The target is a FabZ family 3-hydroxyacyl-ACP dehydratase from Burkholderiales, possibly a single domain of the protein. The site spans helices, a strand and neighbouring loops, and the binder is a nanobody.

Target sequence: MNFDAAHILHVMPQRYPMLLIDRFEALPDPERGLAFKNITLNEPCYQHVQGTPVADEMLAYPLALLLESFGQGVGLLLSQQGFLAQTQEQWAVVFGEFIGVEVKGGAYPGDRLRHEIKLDLVSATMAVASGETRVGERSIVSYRSVKVFRVPHATLVRELSDA

Starting nanobody: QVQLVESGGGSVQAGGSLRLSCAASGKIDLTIAMGWFRQAPGKEREGVAALFLHFGKTYYADSVKGRFTVSLDNAKNTVYLQMNSLKPEDTALYYCAAALGSTGGSLSEEFYRYWGQGTQVTVSA

The predicted pose of the binder on its target:
Amino acid sequence: MNFDAAHILHVMPQRYPMLLIDRFEALPDPERGLAFKNITLNEPCYQHVQGTPVADEMLAYPLALLLESFGQGVGLLLSQQGFLAQTQEQWAVVFGEFIGVEVKGGAYPGDRLRHEIKLDLVSATMAVASGETRVGERSIVSYRSVKVFRVPHATLVRELSDA
Amino acid sequence: QVQLVESGGGSVQAGGSLRLSCAASGKIDLTIAMGWFRQAPGKEREGVAALFLHFGKTYYADSVKGRFTVSLDNAKNTVYLQMNSLKPEDTALYYCAAALGSTGGSLSEEFYRYWGQGTQVTVSA
């Protein structure tokens, strides 16, 4: 099932400036999915970039945000698996760890992140994913193991209220 | 691995000010947020303030809003907590913490994976 922006807003608890997926595409293999993030000059992480000339490295999309974007893609794929659907409560995923993250390049304003995600293990309370992030034909980051846990709606509501 | 070292704790009279520092090192490229937590004797640890890196977005517990300010020095990979108008109820062991990702809120400790050893703040009447 492909997710447009309205469906992503329905499923994901994150909002501006932390909602980092624009589109999700299902694949024939239910354990795989594609998630996308367009990087623009209007991203909040660029709010302090000023003047001319601007060094290219100042415009690289931060690795932590790239990893968060990948993980939000994992969350969307898990939502299709019923990982979050067995109750009336909303669930969110929390990152446990990233293992074997290999950085091969960067992404910049004008680029579209393509997260290629595979679920390697799904249990009642946790999941392990692997994959890579591409820009066009370039593989920029690969992920050997990304471990996530689900948290219940009560925990999520408390966090949003405190924000 | 991310390593966090707090400093700046101490004793102060009510109404005084302190600034806590948290120096981060290691694989800090993987962190998305930094937070301050505190634990008074016999109580559960609670979130105090948090900052999402790269955005300047901040969150505060209601009990400290308007008195505490969290900030970041990118050049030094250091997060600060400026504590003004201190009260005896602010007495606690203060911890710095770092998060790998986000799930809505930022003051829930299950969101944070790396923790410092803590620095003591004591506010006398």
């Amino acid at each position: 099932m492909n997710f447009d922006a309205a469906h992503i807003l329905h499923v994901m608890p994150q909002r501006y400036p932390m909602l980092l997926i624009d589109r999700f595409e299902a694949l024939p293999d239910p354990e795989r999915g594609l998630a996308f993030k367009n990087i623009t000059l209007n991203e909040p992480c660029y709010q302090h970039v000023q003047g001319t000339p601007v060094a290219d490295e100042m415009l690289a999309y931060p690795l932590a945000l790239l990893l968060e974007s990948f993980g939000q893609g994992v969350g969307l794929l898990l939502s299709q698996q019923g990982f979050l659907a067995q109750t009336q409560e909303q669930w969110a995923v929390v990152f446990g760890e990233f293992i074997g993250v290999e950085v091969k390049g960067g992404a910049y304003p004008g680029d579209r992140l393509r997260h290629e995600i595979k679920l390697d293990l799904v249990s009642a309370t946790m999941a392990v994913a692997s994959g890579e992030t591409r820009v066009g034909e370039r593989s920029i980051v690969s992920y050997r193991s990304v471990k996530v846990f689900r948290v219940p709606h009560a925990t999520l509501v408390r966090e949003l209220s405190d924000a | 691995q991310v390593q966090l070292v707090e400093s700046g704790g101490g004793s102060v009279q009510a109404g005084g000010s302190l600034r806590l520092s948290c120096a981060a090192s290691g694989k800090i490229d993987l962190t998305i947020a930094m937070g301050w937590f505190r634990q008074a004797p016999g109580k559960e640890r609670e979130g105090v303030a948090a900052l999402f890196l790269h955005f300047g977005k901040t969150y505060y517990a209601d009990s400290v809003k308007g008195r505490f300010t969290v900030s970041l020095d990118n050049a030094k990979n250091t997060v600060y907590l400026q504590m003004n108008s201190l009260k005896p109820e602010d007495t606690a062991l203060y911890y710095c913490a770092a998060a790998l990702g986000s799930t809505g809120g930022s003051l829930s400790e299950e969101f944070y994976r790396y923790w410092g050893q803590g620095t003591q703040v004591t506010v006398s009447a």

Numbering runs sequentially along each chain, without an antibody scheme. All structures and binding changes here are computed predictions, not measurements. Each variant is built on and compared with the baseline, the best design so far. Substitutions are always in the binder.

Variant 1 changes Leu30 to Tyr, Ile32 to Asn, Phe55 to Tyr and Leu100 to Arg. On the target, Leu30 meets Leu63, Ile32 meets Met18, Leu65 and Glu68, Phe55 covers the patch around Pro17, and Leu100 meets Phe98. Predicted binding is reduced. Both tyrosines add contacts and Arg100 keeps its partner, but Asn32 trades its packing for contact and a hydrogen bond with target Ala64. That lost nonpolar cover may be the cost, though no substitution is isolated.

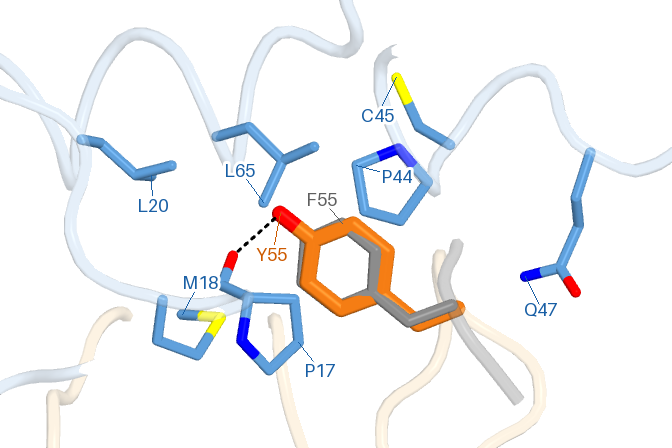
Phe55 to Tyr near target Pro17, Met18 and Pro44, with the old side chain gray, the new one orange and target residues blue. These views use one predicted model apiece and draw its polar contacts as dashes; some don't hold up in repeat predictions, and the text doesn't count them.

Variant 2 combines Leu30 to Phe, Leu100 to Val, Gly104 to Ala and Gly105 to Asp. The leucines rest on target Leu63 and Phe98, while the glycines graze target Gln14 and Glu159. It comes out far behind in the prediction. No reliable binding arrangement emerges, so contacts cannot explain why.

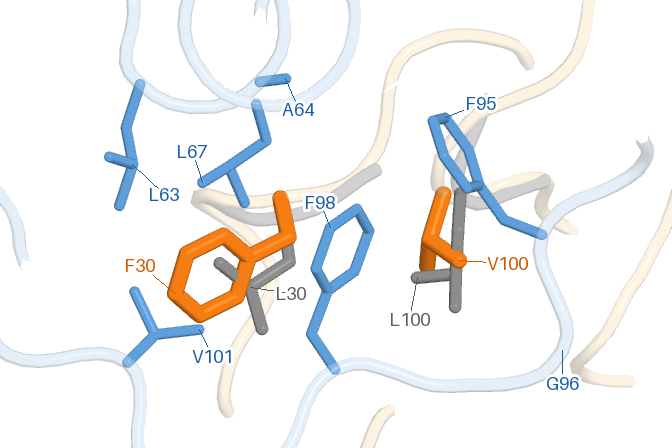
Leu30 to Phe and Leu100 to Val, overlaid on the baseline pose near target Leu63 and Phe98.

Variant 3 changes only Leu30 to Ile, in CDR1 against target Leu63. The modelled interface improves, and this becomes the baseline. Ile30 lies against target Leu67 instead, suggesting that its earlier branching better fits this nonpolar helix surface.

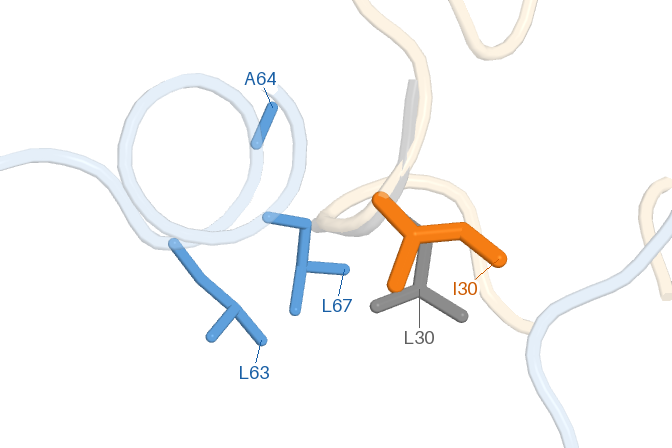
Leu30 to Ile beside target Leu63, Ala64 and Leu67.

Variant 4 makes Thr31 to Val, Ile32 to Trp, His54 to Leu and Leu100 to Ile. The first three sit along the target stretch from Pro62 to Glu68, and Leu100 on target Phe98. The set is predicted to be very harmful, and the binder cannot be placed with confidence. Tryptophan may be too bulky at position 32, but the cause is unresolved.

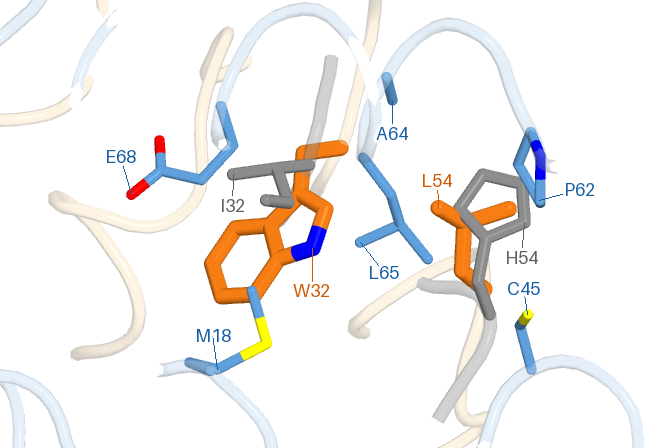
His54 to Leu and Ile32 to Trp near target Met18, Pro62, Leu65 and Glu68.

Variant 5 carries Asp29 to Tyr, Phe55 to Lys, Ser102 to Ile and Phe111 to Arg. Asp29 and Ser102 hydrogen-bond to target Ala64 and Glu68, Phe55 covers the target's Pro17 patch, and Phe111 touches target Val94. Predicted binding is sharply reduced, with no dependable pose. Placing charges on nonpolar surfaces and removing the serine hydroxyl are both plausible causes.

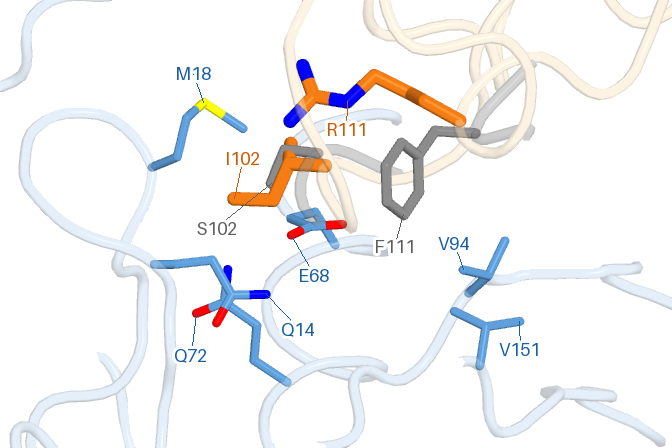
Ser102 to Ile and Phe111 to Arg, overlaid on the baseline pose near target Glu68 and Val94.

Variant 6 pairs Ile32 to Leu with Lys57 to Leu. Ile32 touches target Met18, Leu65 and Glu68, while Lys57 has no consistent partner. Predicted binding is essentially unchanged, and the baseline stays. Leu32 keeps only Glu68 while Leu57 gains target Pro17 and Met18, so loss and gain may cancel.

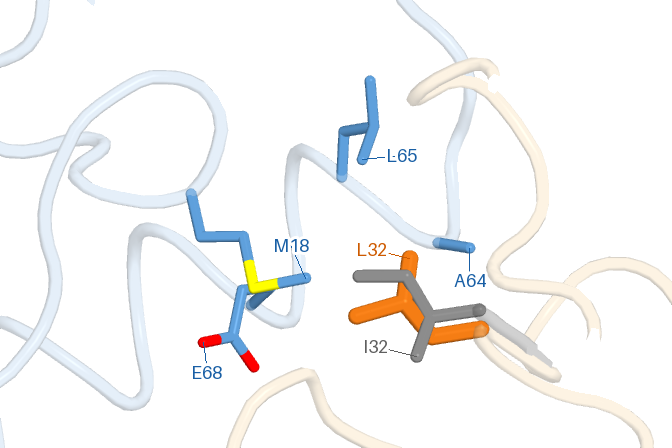
Ile32 to Leu among target Met18, Leu65 and Glu68.

Variant 7 changes Gly101 to Tyr in CDR3, where the glycine skims target Glu68 and Phe95. The modelled interface deteriorates greatly. Tyr101 lies on target Phe95, Gly96 and Phe98, and contacts appear elsewhere, but binder Leu100 loses Phe98. The ring may displace its neighbour, or the loop may need glycine's backbone freedom.

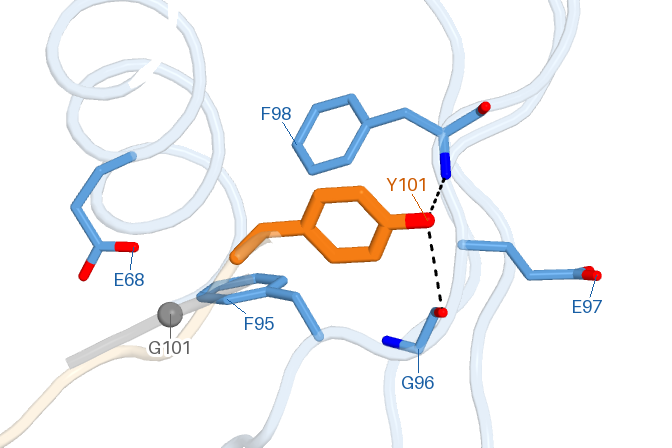
Gly101 to Tyr beside target Phe95, Gly96 and Phe98.

Variant 8 takes His54 to Tyr in CDR2, where histidine touches target Pro62 and Leu65. The substitution is predicted to be harmless, without clear benefit, and is not kept. Tyr54 retains both partners and adds target Ala64, so either ring seems to serve.

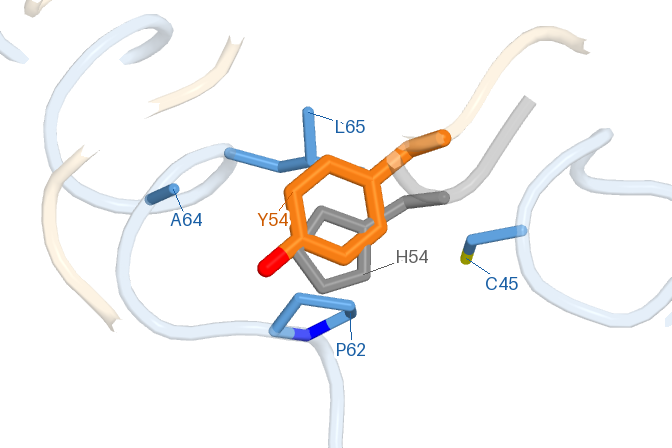
His54 to Tyr near target Pro62, Ala64 and Leu65.

Variant 9 repeats His54 to Tyr, over target Pro62 and Leu65, and adds Met34 to Val, Gly104 to Glu and Gly105 to Tyr at positions lacking stable contacts. It comes out ahead in the prediction, and all four carry forward. Tyr54 gains a backbone hydrogen bond with target Cys45, Tyr105 reaches target Leu160, and Glu104 brushes target Pro13. Val34 stays off the target, and binder Arg113 loses its hydrogen bond to target Gly96. Since Tyr54 alone is neutral, the gain probably involves the others, perhaps the new nonpolar contact of Tyr105.

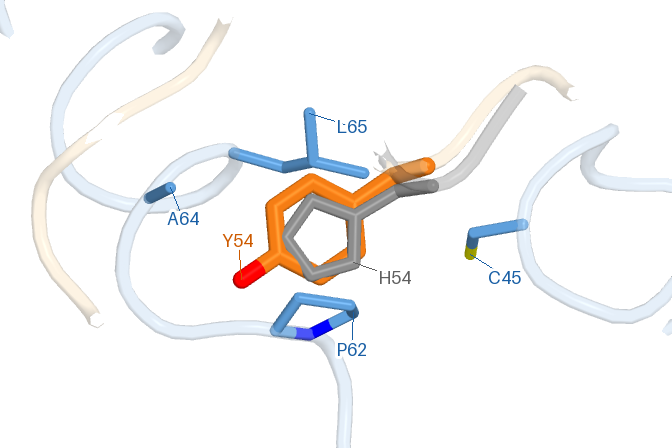
His54 to Tyr with target Cys45, Pro62, Ala64 and Leu65.

Variant 10 makes Thr31 to His and Ser102 to Arg. Thr31 grazes target Ala64, and the Ser102 backbone hydrogen-bonds to target Glu68. The pair is predicted to weaken binding severely, leaving no trustworthy pose. Although arginine complements glutamate in charge, position 102 may lack room for it, which would also fit variant 5.

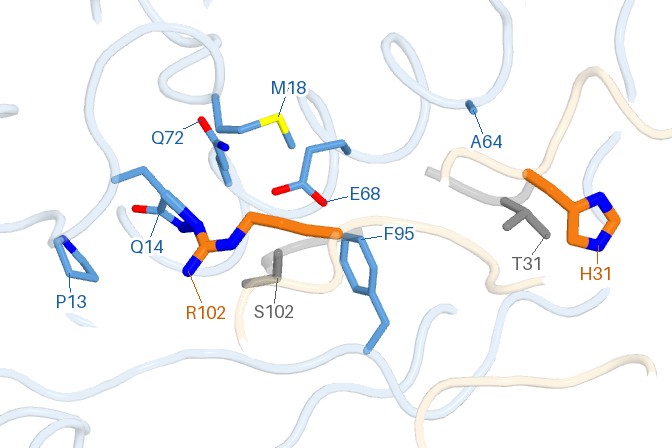
Ser102 to Arg and Thr31 to His near target Gln14, Ala64 and Glu68.

Variant 11 combines Thr31 to Ala and Leu107 to Tyr, at residues lightly touching target Ala64 and Glu159 respectively. Predicted binding is reduced. Tyr107 meets target Arg158 and Leu160, and binder Thr58 and Tyr59 engage the target's tail, but binder Leu100 leaves target Phe98. The added contacts may draw the binder away from that ring.

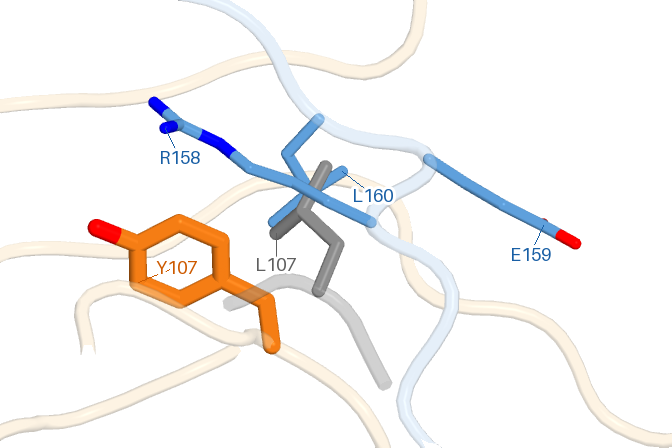
Leu107 to Tyr beside target Arg158, Glu159 and Leu160.

Variant 12 changes Thr103 to Met and Tyr105 to Ala. Thr103 just reaches target Met18, and Tyr105 rests on target Leu160. The modelled interface deteriorates. Met103 finds target Gln14, while Ala105 has no lasting contact. Losing the ring is a likely cause, though the methionine may contribute.

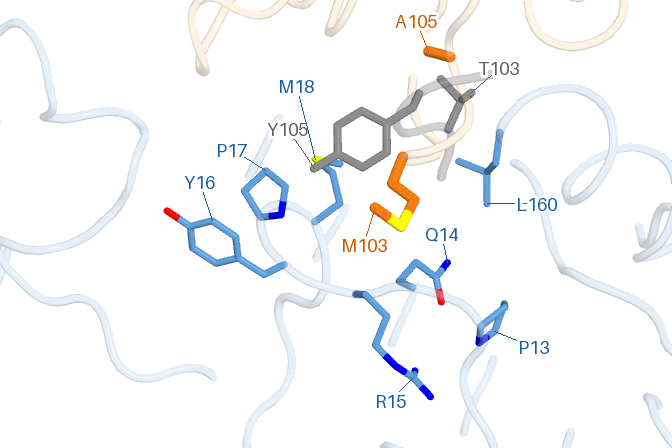
Thr103 to Met and Tyr105 to Ala near target Gln14, Met18 and Leu160.

Variant 13 carries Tyr54 to Trp, Phe55 to Trp, Tyr59 to Asn and Gly101 to Ala. The first two share target Leu65, Tyr59 grazes the target's tail, and Gly101 skims target Glu68 and Phe95. It falls far behind in the prediction. Both tryptophans retain the packing, but Trp54 lacks the backbone bond to target Cys45, and Ala101 presses closer on the glycine's partners. Crowding at 101 would agree with variant 7, but is not isolated here.

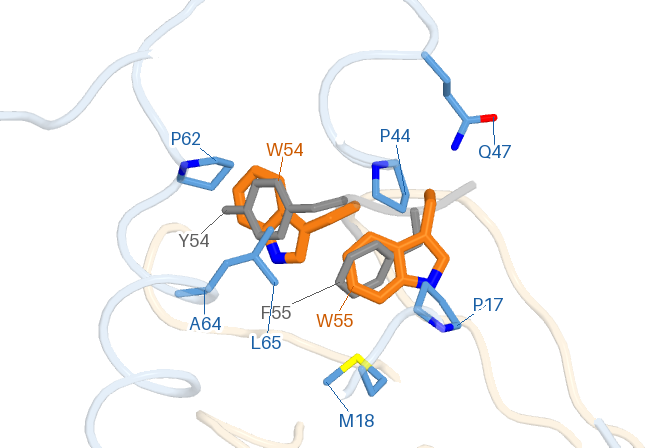
Tyr54 to Trp and Phe55 to Trp near target Pro17, Met18, Pro62 and Leu65.

Variant 14 pairs Thr31 to Ile with Ser106 to Pro. Thr31 grazes target Ala64, and Ser106 has no regular partner. The pair is predicted to strengthen binding and joins the baseline. Neither new residue adds contacts, but binder Tyr54 settles on target Cys45, Ser102 hydrogen-bonds to target Gln14, and Ser108 meets target Leu156. The effect looks indirect, possibly through proline stiffening CDR3.

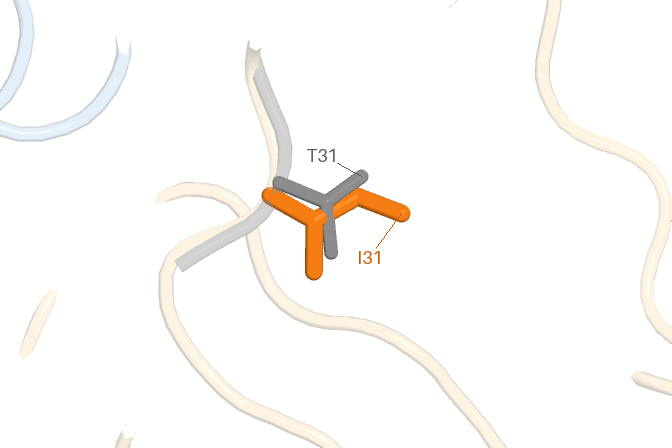
Thr31 to Ile, with no target residue close enough to draw.

Variant 15 changes Glu109 to Thr, at a CDR3 position without steady contact. Predicted binding is about the same, and the baseline stands. Thr109 also stays clear of the target, which probably explains the indifference.

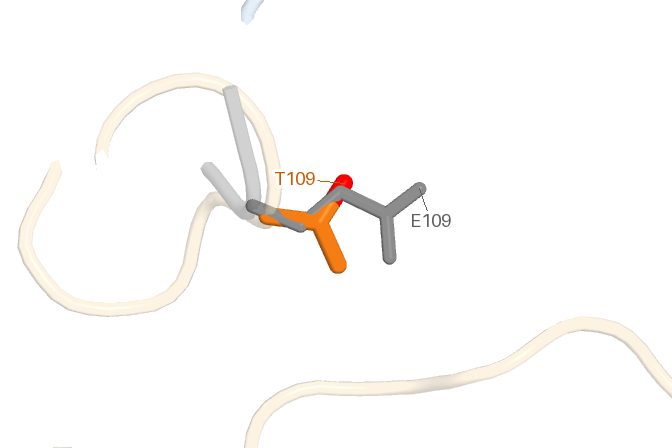
Glu109 to Thr, with no target residue near enough to show.

Variant 16 combines Glu109 to Thr with Ile32 to Leu, where the isoleucine touches target Leu65 and Glu68. It comes out level in the prediction and is not adopted. Leu32 again keeps only Glu68. Target Glu159 gains a hydrogen bond from binder Ser108 but sits near the like charge of binder Glu110, so small effects may balance.

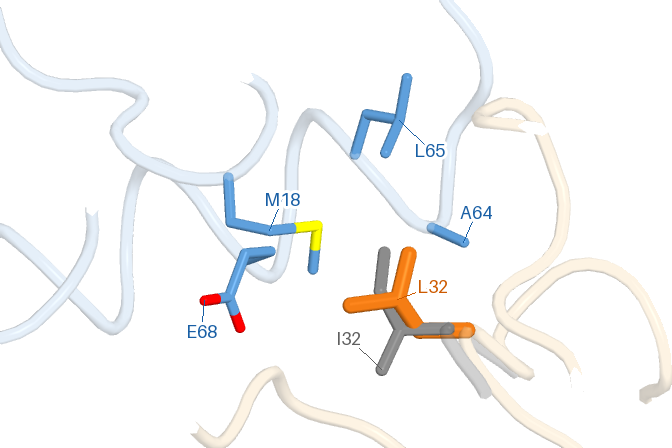
Ile32 to Leu beside target Met18, Ala64, Leu65 and Glu68.

The best design is variant 14, with predicted binding greatly improved over the start. It carries Leu30 to Ile, Thr31 to Ile, Met34 to Val, His54 to Tyr, Gly104 to Glu, Gly105 to Tyr and Ser106 to Pro.

Final nanobody: QVQLVESGGGSVQAGGSLRLSCAASGKIDIIIAVGWFRQAPGKEREGVAALFLYFGKTYYADSVKGRFTVSLDNAKNTVYLQMNSLKPEDTALYYCAAALGSTEYPLSEEFYRYWGQGTQVTVSA

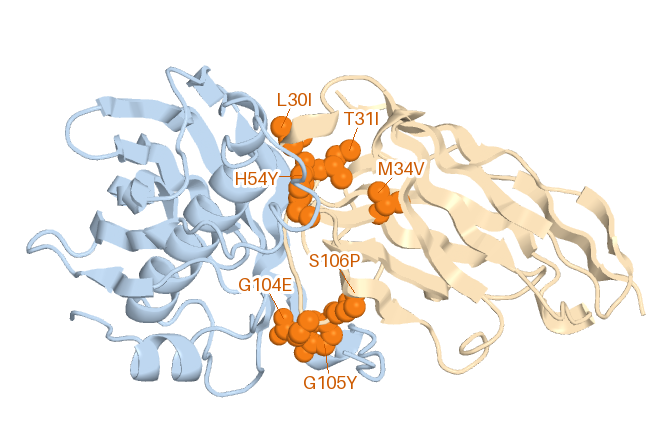
The final complex, with the target pale blue, the binder pale orange and side chains that differ from the start as orange spheres.

Against this target, the predictions favor medium aliphatic side chains in CDR1: Ile30 on target Leu67, the only gain traced to a single substitution, and Ile or Leu at 32 beside target Glu68. In CDR2 they favor rings, with Phe52 and Phe55 around target Met18 and Tyr or His at 54 over target Pro62 and Leu65.

In CDR3 they favor Leu100 on target Phe98, glycine at 101, and a small hydrogen-bonding serine at 102 facing target Glu68 and Gln14. Phe111 covers target Val94, while Tyr105, followed by proline, ends up hydrogen-bonded to target His153 and lying along target Leu156 to Arg158. The predictions disfavor bulk at 101 and, on weaker evidence from combined substitutions, large residues at 102, polar or oversized ones at 32, and charges in place of nonpolar contacts. Extra contacts do not improve predicted binding in either variant where Leu100 loses target Phe98.